Interviewer: The target is the molybdopterin synthase sulfur carrier subunit from Alphaproteobacteria: MKLLYFAWIRDDIGLDGEEISLPDGVKTVGELITLLKSRGDSYERGLRASEELKVAVNLEYANLDTPISDSDEVAFFPPVTGGKND

The starting binder is an antibody Fv, numbered sequentially along each chain: VH: EVQLVQSGAEVKKPGSSVKVSCKASGGTLKLEAISWVRQAPGQGLEWMGAISPLFDTINYAQKFQGRVTITADESTSTAYMELSSLRSEDTAVYYCARSEVNSTGLEYWGQGTLVTVSS VL: NFMLTQPHSVSESPGKTVTISCTRSSGSIGNSFVQWYQQRPGSAPTTVIYEDNKRPSGVPDRFSGSIDSSSNSASLTISGLKTEDEADYYCQSNEDGTVILIFGGGTKLTVL

Modelled complex:
Amino acid sequence: MKLLYFAWIRDDIGLDGEEISLPDGVKTVGELITLLKSRGDSYERGLRASEELKVAVNLEYANLDTPISDSDEVAFFPPVTGGKND
Amino acid sequence: EVQLVQSGAEVKKPGSSVKVSCKASGGTLKLEAISWVRQAPGQGLEWMGAISPLFDTINYAQKFQGRVTITADESTSTAYMELSSLRSEDTAVYYCARSEVNSTGLEYWGQGTLVTVSS
Amino acid sequence: NFMLTQPHSVSESPGKTVTISCTRSSGSIGNSFVQWYQQRPGSAPTTVIYEDNKRPSGVPDRFSGSIDSSSNSASLTISGLKTEDEADYYCQSNEDGTVILIFGGGTKLTVL
Repeated sequence: MKLLYFAWIRDDIGLDGEEISLPDGVKTVGELITLLKSRGDSYERGLRASEELKVAVNLEYANLDTPISDSDEVAFFPPVTGGKND
Repeated sequence: EVQLVQSGAEVKKPGSSVKVSCKASGGTLKLEAISWVRQAPGQGLEWMGAISPLFDTINYAQKFQGRVTITADESTSTAYMELSSLRSEDTAVYYCARSEVNSTGLEYWGQGTLVTVSS
Repeated sequence: NFMLTQPHSVSESPGKTVTISCTRSSGSIGNSFVQWYQQRPGSAPTTVIYEDNKRPSGVPDRFSGSIDSSSNSASLTISGLKTEDEADYYCQSNEDGTVILIFGGGTKLTVL
């Protein structure tokens, strides 16, 4: 599975992308996020704001229930304002 | 390494149209936006519009609405800007610039394309 | 929709500090991110500050960005001025919650 990280997600994680082997029990975007957050504090921080976080699977908009497979490319990026609320 | 390479300089007559190309390399064009920014001689930067392929959206600055058409060909990683009904005040350097999806900052800039409109 | 106003020109001596202002005409400067671009003569602009105060890789830490809500402005500060810093500088923001970009008028920095 190919992962891409943008903006503050990239800055917090410290990578612009990576390849991983998707465990058999991880079948949705939401479960993938939980898996990645378990990898350490940088991932927990970069992926903590799930309501502000946008996701694409194979270049199509996705939500937390979107099914995934190990052959997919998953991108994480901010909302249209880059996450700025004030 | 992200690069934006623009088509060459053009000389146009008033009332004609110009189409400038912007070929992107590196990154993933689908997950990015291409803006067009112009600069008349001795003047400042002026945003014209942008295309965001992931959302199939095109946004135009109000000043250029109706005269500018922005398109992209994802198969060639090329964006285009066409400006119609050219006038002498459209003489400028035209830049394409690349941002990440939903970002408002222009991270990478093309080399610019000089368009000269003269009678 | 709003305007961003910059001084037309500023000048300072090598080794000194300069601040370039960018004042937003309506709505809060804090509602949308501010970027700063450097443009040397005959060249495309390059980013020196993004998201108010962040530096891209390769931009020296003598470049800094800040936001002042009381004056409704952003600022680019360049310390330890070098002759190579002589350029035009543009601030840029966006209409709140959109990808519609707005540029300041630009500031010519002369290093004397």

What does the site offer?

Designer: The target's strands carry hydrophobic L4, F6, A75 and F77, along with acidic E73. Its helical part supplies W8, R10 and D11, and its loops add L59 to Y61 and P78 to K84. All structures and binding outcomes here are computed, not measured.

Interviewer: Compare the heavy K30->I plus heavy T104->F variant with the start. Which binds more tightly?

Designer: The start is predicted to. The changes make CDR-H1 and CDR-H3 more hydrophobic, but neither design docks reliably, so contacts cannot explain the difference.

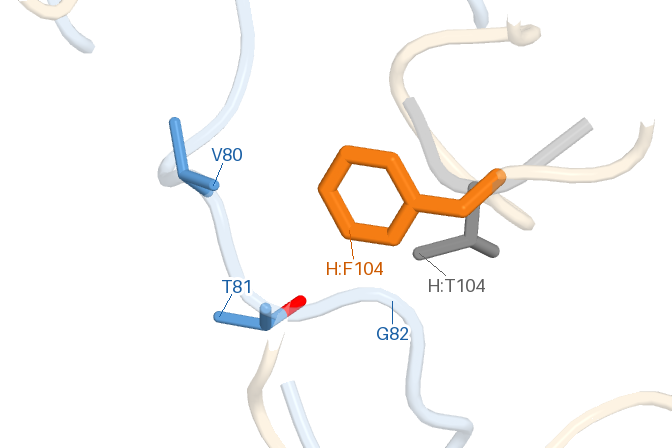
Heavy T104->F near target V80, T81 and G82, with the old side chain gray, the new one orange and target residues blue. The close-ups each come from a single predicted structure, whose polar contacts are dashed; the text goes by what most predictions agree on, which may be fewer bonds.

Interviewer: Say we put heavy F55->K into CDR-H2. Gain, loss or no real change?

Designer: A predicted gain, and this becomes the parent sequence. The antibody now settles into a defined position, with heavy K55 against target Y61 and a hydrogen bond between its backbone and that of target L59. That bond needs no particular side chain, so why lysine helps is unclear.

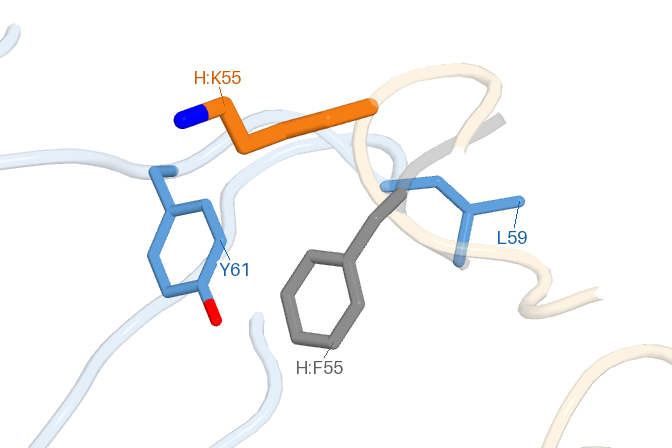
Heavy F55->K with target L59 and Y61, the old binder laid onto the new pose.

Interviewer: Would heavy V101->W with heavy N102->W compromise the hold?

Designer: Yes, it is expected to. In CDR-H3, valine lies against target F6 and F77, while asparagine hydrogen-bonds to target Y61 and the P78 backbone. Both tryptophans reach F6 and F77, but those bonds vanish, as does the salt bridge from heavy E100 to target R10. Bulk seems a poor substitute for these polar links.

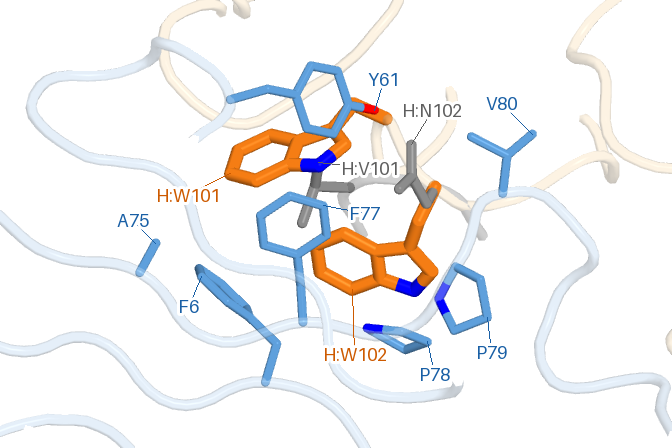
Heavy V101->W and N102->W among target F6, Y61, F77 and P78.

Interviewer: What's heavy E100->D likely to do to binding?

Designer: Diminish it sharply, by the prediction. This CDR-H3 glutamate touches target F6, hydrogen-bonds to the A7 backbone and pairs with R10. With aspartate, no dependable complex emerges. Being one carbon shorter, it may not reach those partners in this parent sequence.

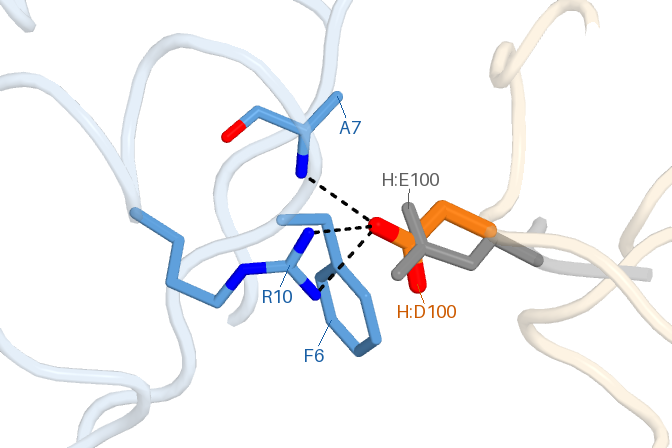
Heavy E100->D beside target F6, A7 and R10.

Interviewer: Does combining light N31->Y, S32->T and D52->K strengthen the hold?

Designer: No, modelled binding gets weaker and the placement becomes uncertain. In CDR-L1, N31 only grazes the target's tail, and the S32 backbone bonds to target K84. Light D52, in CDR-L2, forms a salt bridge with that lysine. Reversing its charge could cause repulsion, though this step cannot separate the three changes.

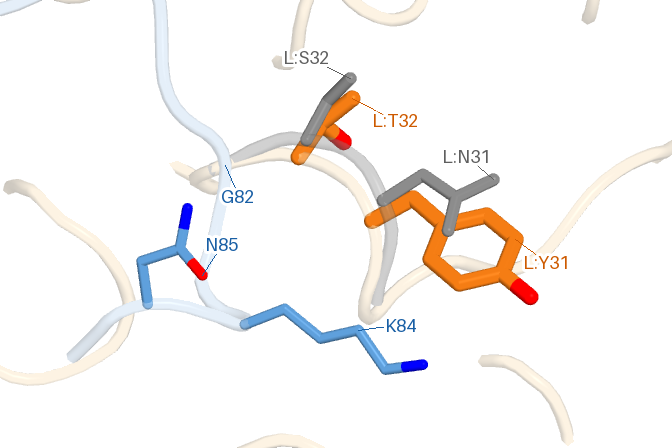
Light N31->Y and S32->T near target G82, K84 and N85.

Interviewer: Which binds more tightly, heavy V101->G or the parent sequence?

Designer: The parent sequence, by a wide computed margin. Glycine removes the side chain resting on target F6 and F77, and the antibody no longer docks convincingly. At this stage, the interface may depend on that hydrophobic contact.

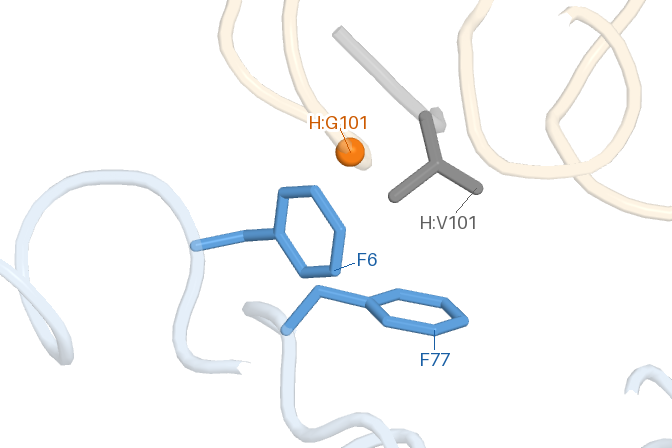
Heavy V101->G beside target F6 and F77.

Interviewer: Say we introduce heavy K55->N and light V99->W. Gain, loss or neither?

Designer: A predicted loss. The lysine leans on target Y61, and the valine, in CDR-L3, on target V80. The variant's position is too uncertain to show which replacement hurts.

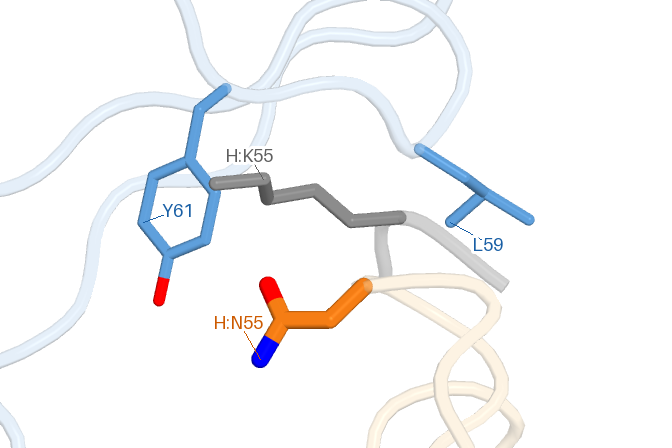
Heavy K55->N with target L59 and Y61, the variant laid onto the earlier design's pose.

Interviewer: Would heavy L31->Y with heavy E32->Y compromise the hold?

Designer: Unlikely; it is predicted to tighten, and both CDR-H1 changes are kept. Leucine touches only target F6, whereas heavy Y31 spreads over target L4, F6, L59, A75 and F77 and hydrogen-bonds to E73. Heavy Y32 also meets F6, where glutamate has no lasting partner. Aromatic rings plausibly suit this broad hydrophobic face. Elsewhere, light K54 gains a salt bridge to target D11, heavy K30 loses one to target E73, and heavy V101 leaves F6.

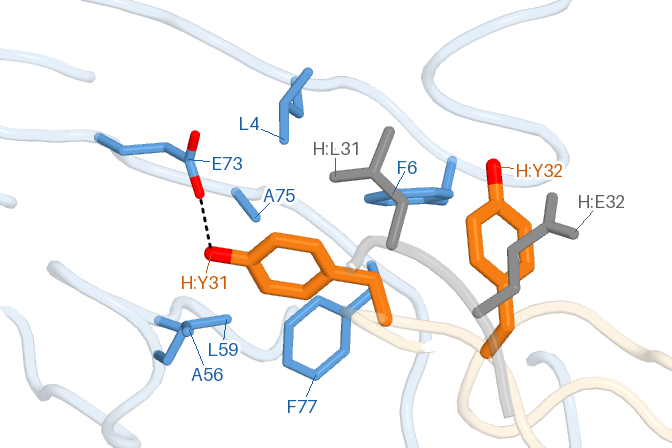
Heavy L31->Y and E32->Y with target L4, F6, L59, E73, A75 and F77.

Interviewer: What are heavy L29->F, K55->F and E100->D likely to do together?

Designer: Enhance predicted binding, so all three carry forward. Heavy 29, in CDR-H1, has no persistent target contact either way. The restored heavy F55 keeps target Y61 and adds target K54. Heavy D100 now holds target F6, A7 and R10, suggesting that its earlier failure depends on context. New hydrogen bonds join heavy K30 to the target L59 backbone and light Y50 to target D11. No single change can take the credit.

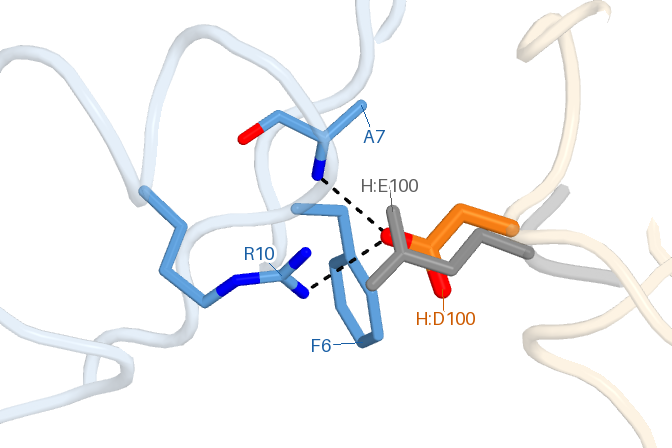
Heavy E100->D with target F6, A7 and R10.

Interviewer: Does heavy Y31->F strengthen the hold?

Designer: No, computed binding weakens. Phenylalanine covers the same hydrophobic residues but lacks the hydroxyl that bonds to target E73, which suggests that this bond matters.

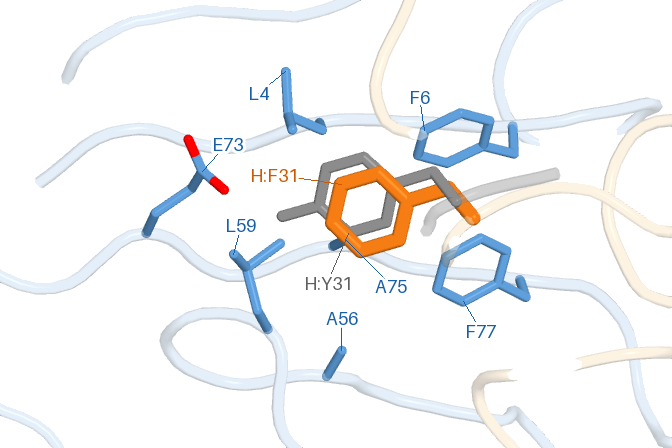
Heavy Y31->F with target L4, F6, L59, E73, A75 and F77.

Interviewer: Compare heavy D100->E with the parent sequence. Which binds more tightly?

Designer: Neither; they are predicted to be about equivalent, so aspartate stays. Both acids bond to the target A7 backbone and pair with R10. Length seems to matter little in this setting.

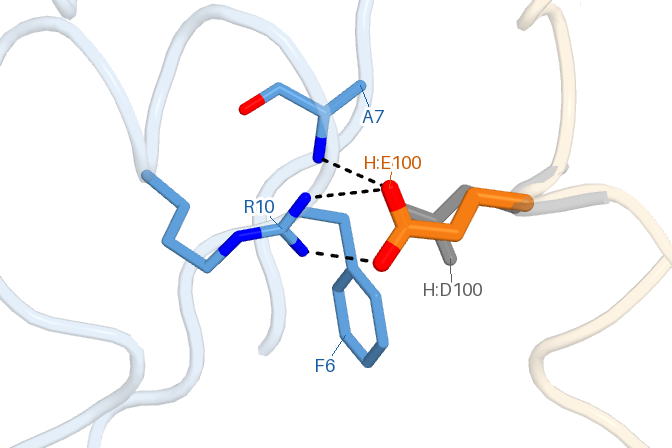
Heavy D100->E beside target F6, A7 and R10.

Interviewer: Say we pair heavy D100->E with light G97->P. Gain, loss or no real change?

Designer: No real change is predicted, and neither is kept. The acid retains its bonds to target A7 and R10. Light 97, in CDR-L3, merely brushes target V80 as either glycine or proline, so it probably contributes little.

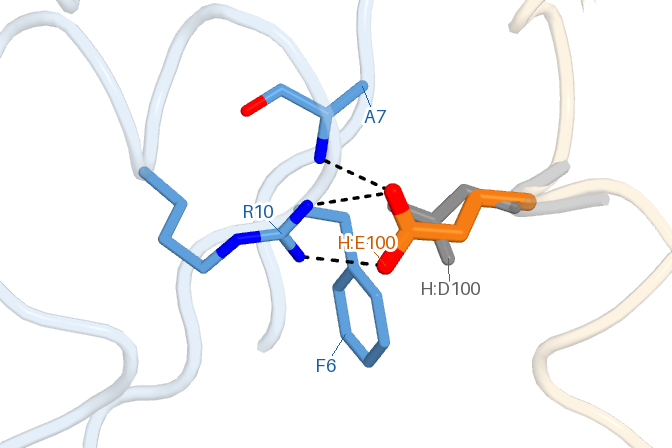
Heavy D100->E near target F6, A7 and R10.

Interviewer: Would heavy V101->Y with light Y50->V compromise the hold?

Designer: Yes, that is the prediction. Heavy Y101 reaches beyond target F77 to A7 and P78, but heavy N102 loses its bond to the P78 backbone. Valine at light 50, a framework position, also gives up the bond to target D11. Either loss could outweigh the added packing.

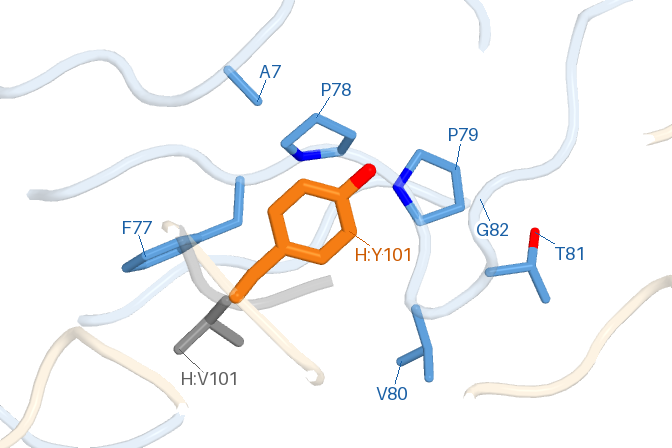
Heavy V101->Y among target A7, F77, P78 and P79.

Interviewer: What's heavy G105->L likely to do?

Designer: Enhance modelled binding, and it joins the parent sequence. Neither residue at this CDR-H3 position steadily touches the target, and heavy K30 stops packing against target L59, so contacts don't explain the gain. Leucine might restrain the loop.

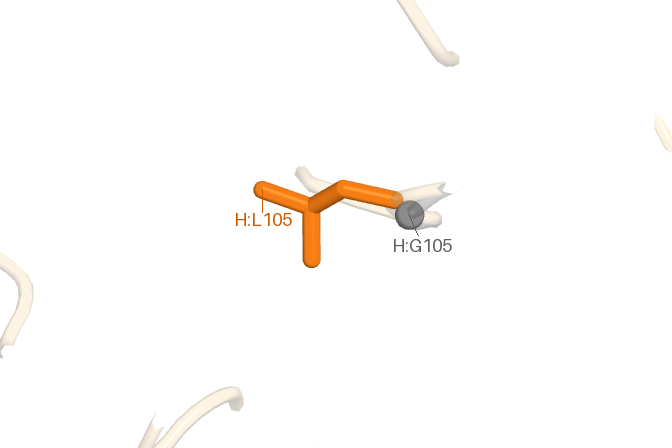
Heavy G105->L, with no target residue close enough to draw.

Interviewer: Does heavy N102->I strengthen the hold?

Designer: No, predicted binding gets far weaker. Isoleucine lies against target F77, P78 and V80 and makes a backbone bond with T81, but its side chain cannot replace asparagine's hydrogen bond to the P78 backbone. The salt bridge from heavy D100 to target R10 also goes, so asparagine may help position the whole loop.

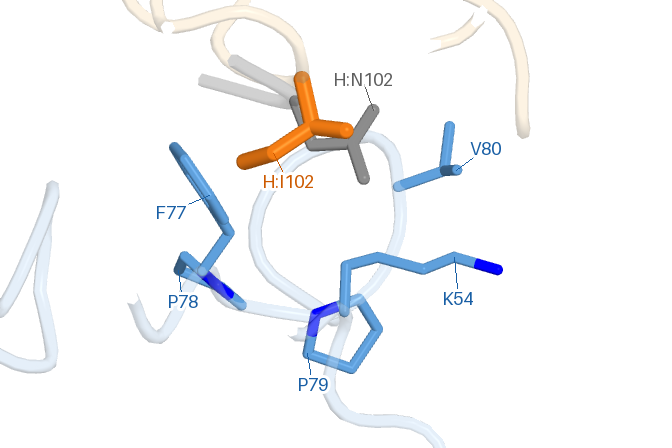
Heavy N102->I among target F77, P78, P79 and V80.

Interviewer: Compare heavy V101->G with the current parent sequence. Which binds more tightly?

Designer: The glycine variant is predicted to, and it is kept. Valine's packing against target F77 dwindles to a faint touch, while heavy F55 gains F77, heavy L54 meets target E60 and heavy K30 returns to target L59. With heavy Y31 now covering F6 and F77, the once important valine may be dispensable, and removing it may let neighbouring loops settle closer.

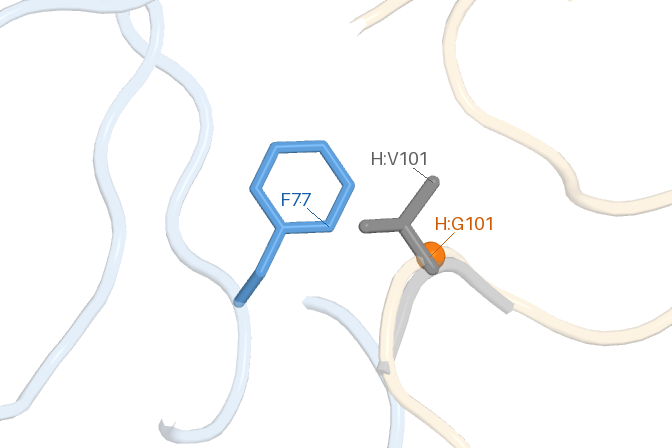
Heavy V101->G beside target F77.

Interviewer: Which design comes out best overall?

Designer: That one, with far better predicted binding than the start and a confidently modelled interface. It carries heavy L29->F, L31->Y, E32->Y, E100->D, V101->G and G105->L: VH: EVQLVQSGAEVKKPGSSVKVSCKASGGTFKYYAISWVRQAPGQGLEWMGAISPLFDTINYAQKFQGRVTITADESTSTAYMELSSLRSEDTAVYYCARSDGNSTLLEYWGQGTLVTVSS VL: NFMLTQPHSVSESPGKTVTISCTRSSGSIGNSFVQWYQQRPGSAPTTVIYEDNKRPSGVPDRFSGSIDSSSNSASLTISGLKTEDEADYYCQSNEDGTVILIFGGGTKLTVL

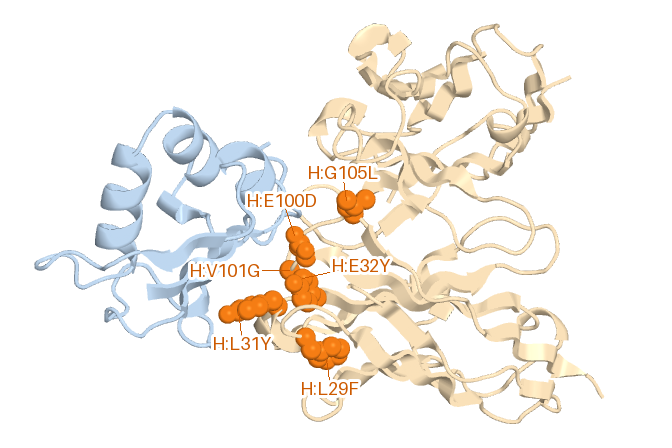
The whole final complex, target pale blue and binder pale orange, with side chains that differ from the start as orange spheres.

Interviewer: What does this target want from a binder?

Designer: The predictions favor aromatic cover around target F6 and F77, centred on a tyrosine at heavy 31 that also bonds to target E73, with heavy Y32, L54 and F55 alongside. They favor an acid at heavy 100 for target R10 and asparagine at heavy 102 for the target P78 backbone. Light Y50 and K54 engage target D11, light D52 pairs with target K84, and light F33 rests on target W8.

Once that cover is in place, they favor glycine at heavy 101 and leucine at heavy 105. They argue against removing the heavy 101 side chain before then, against combinations that put a large ring there, and against trading hydrogen bonds or salt bridges for hydrophobic bulk.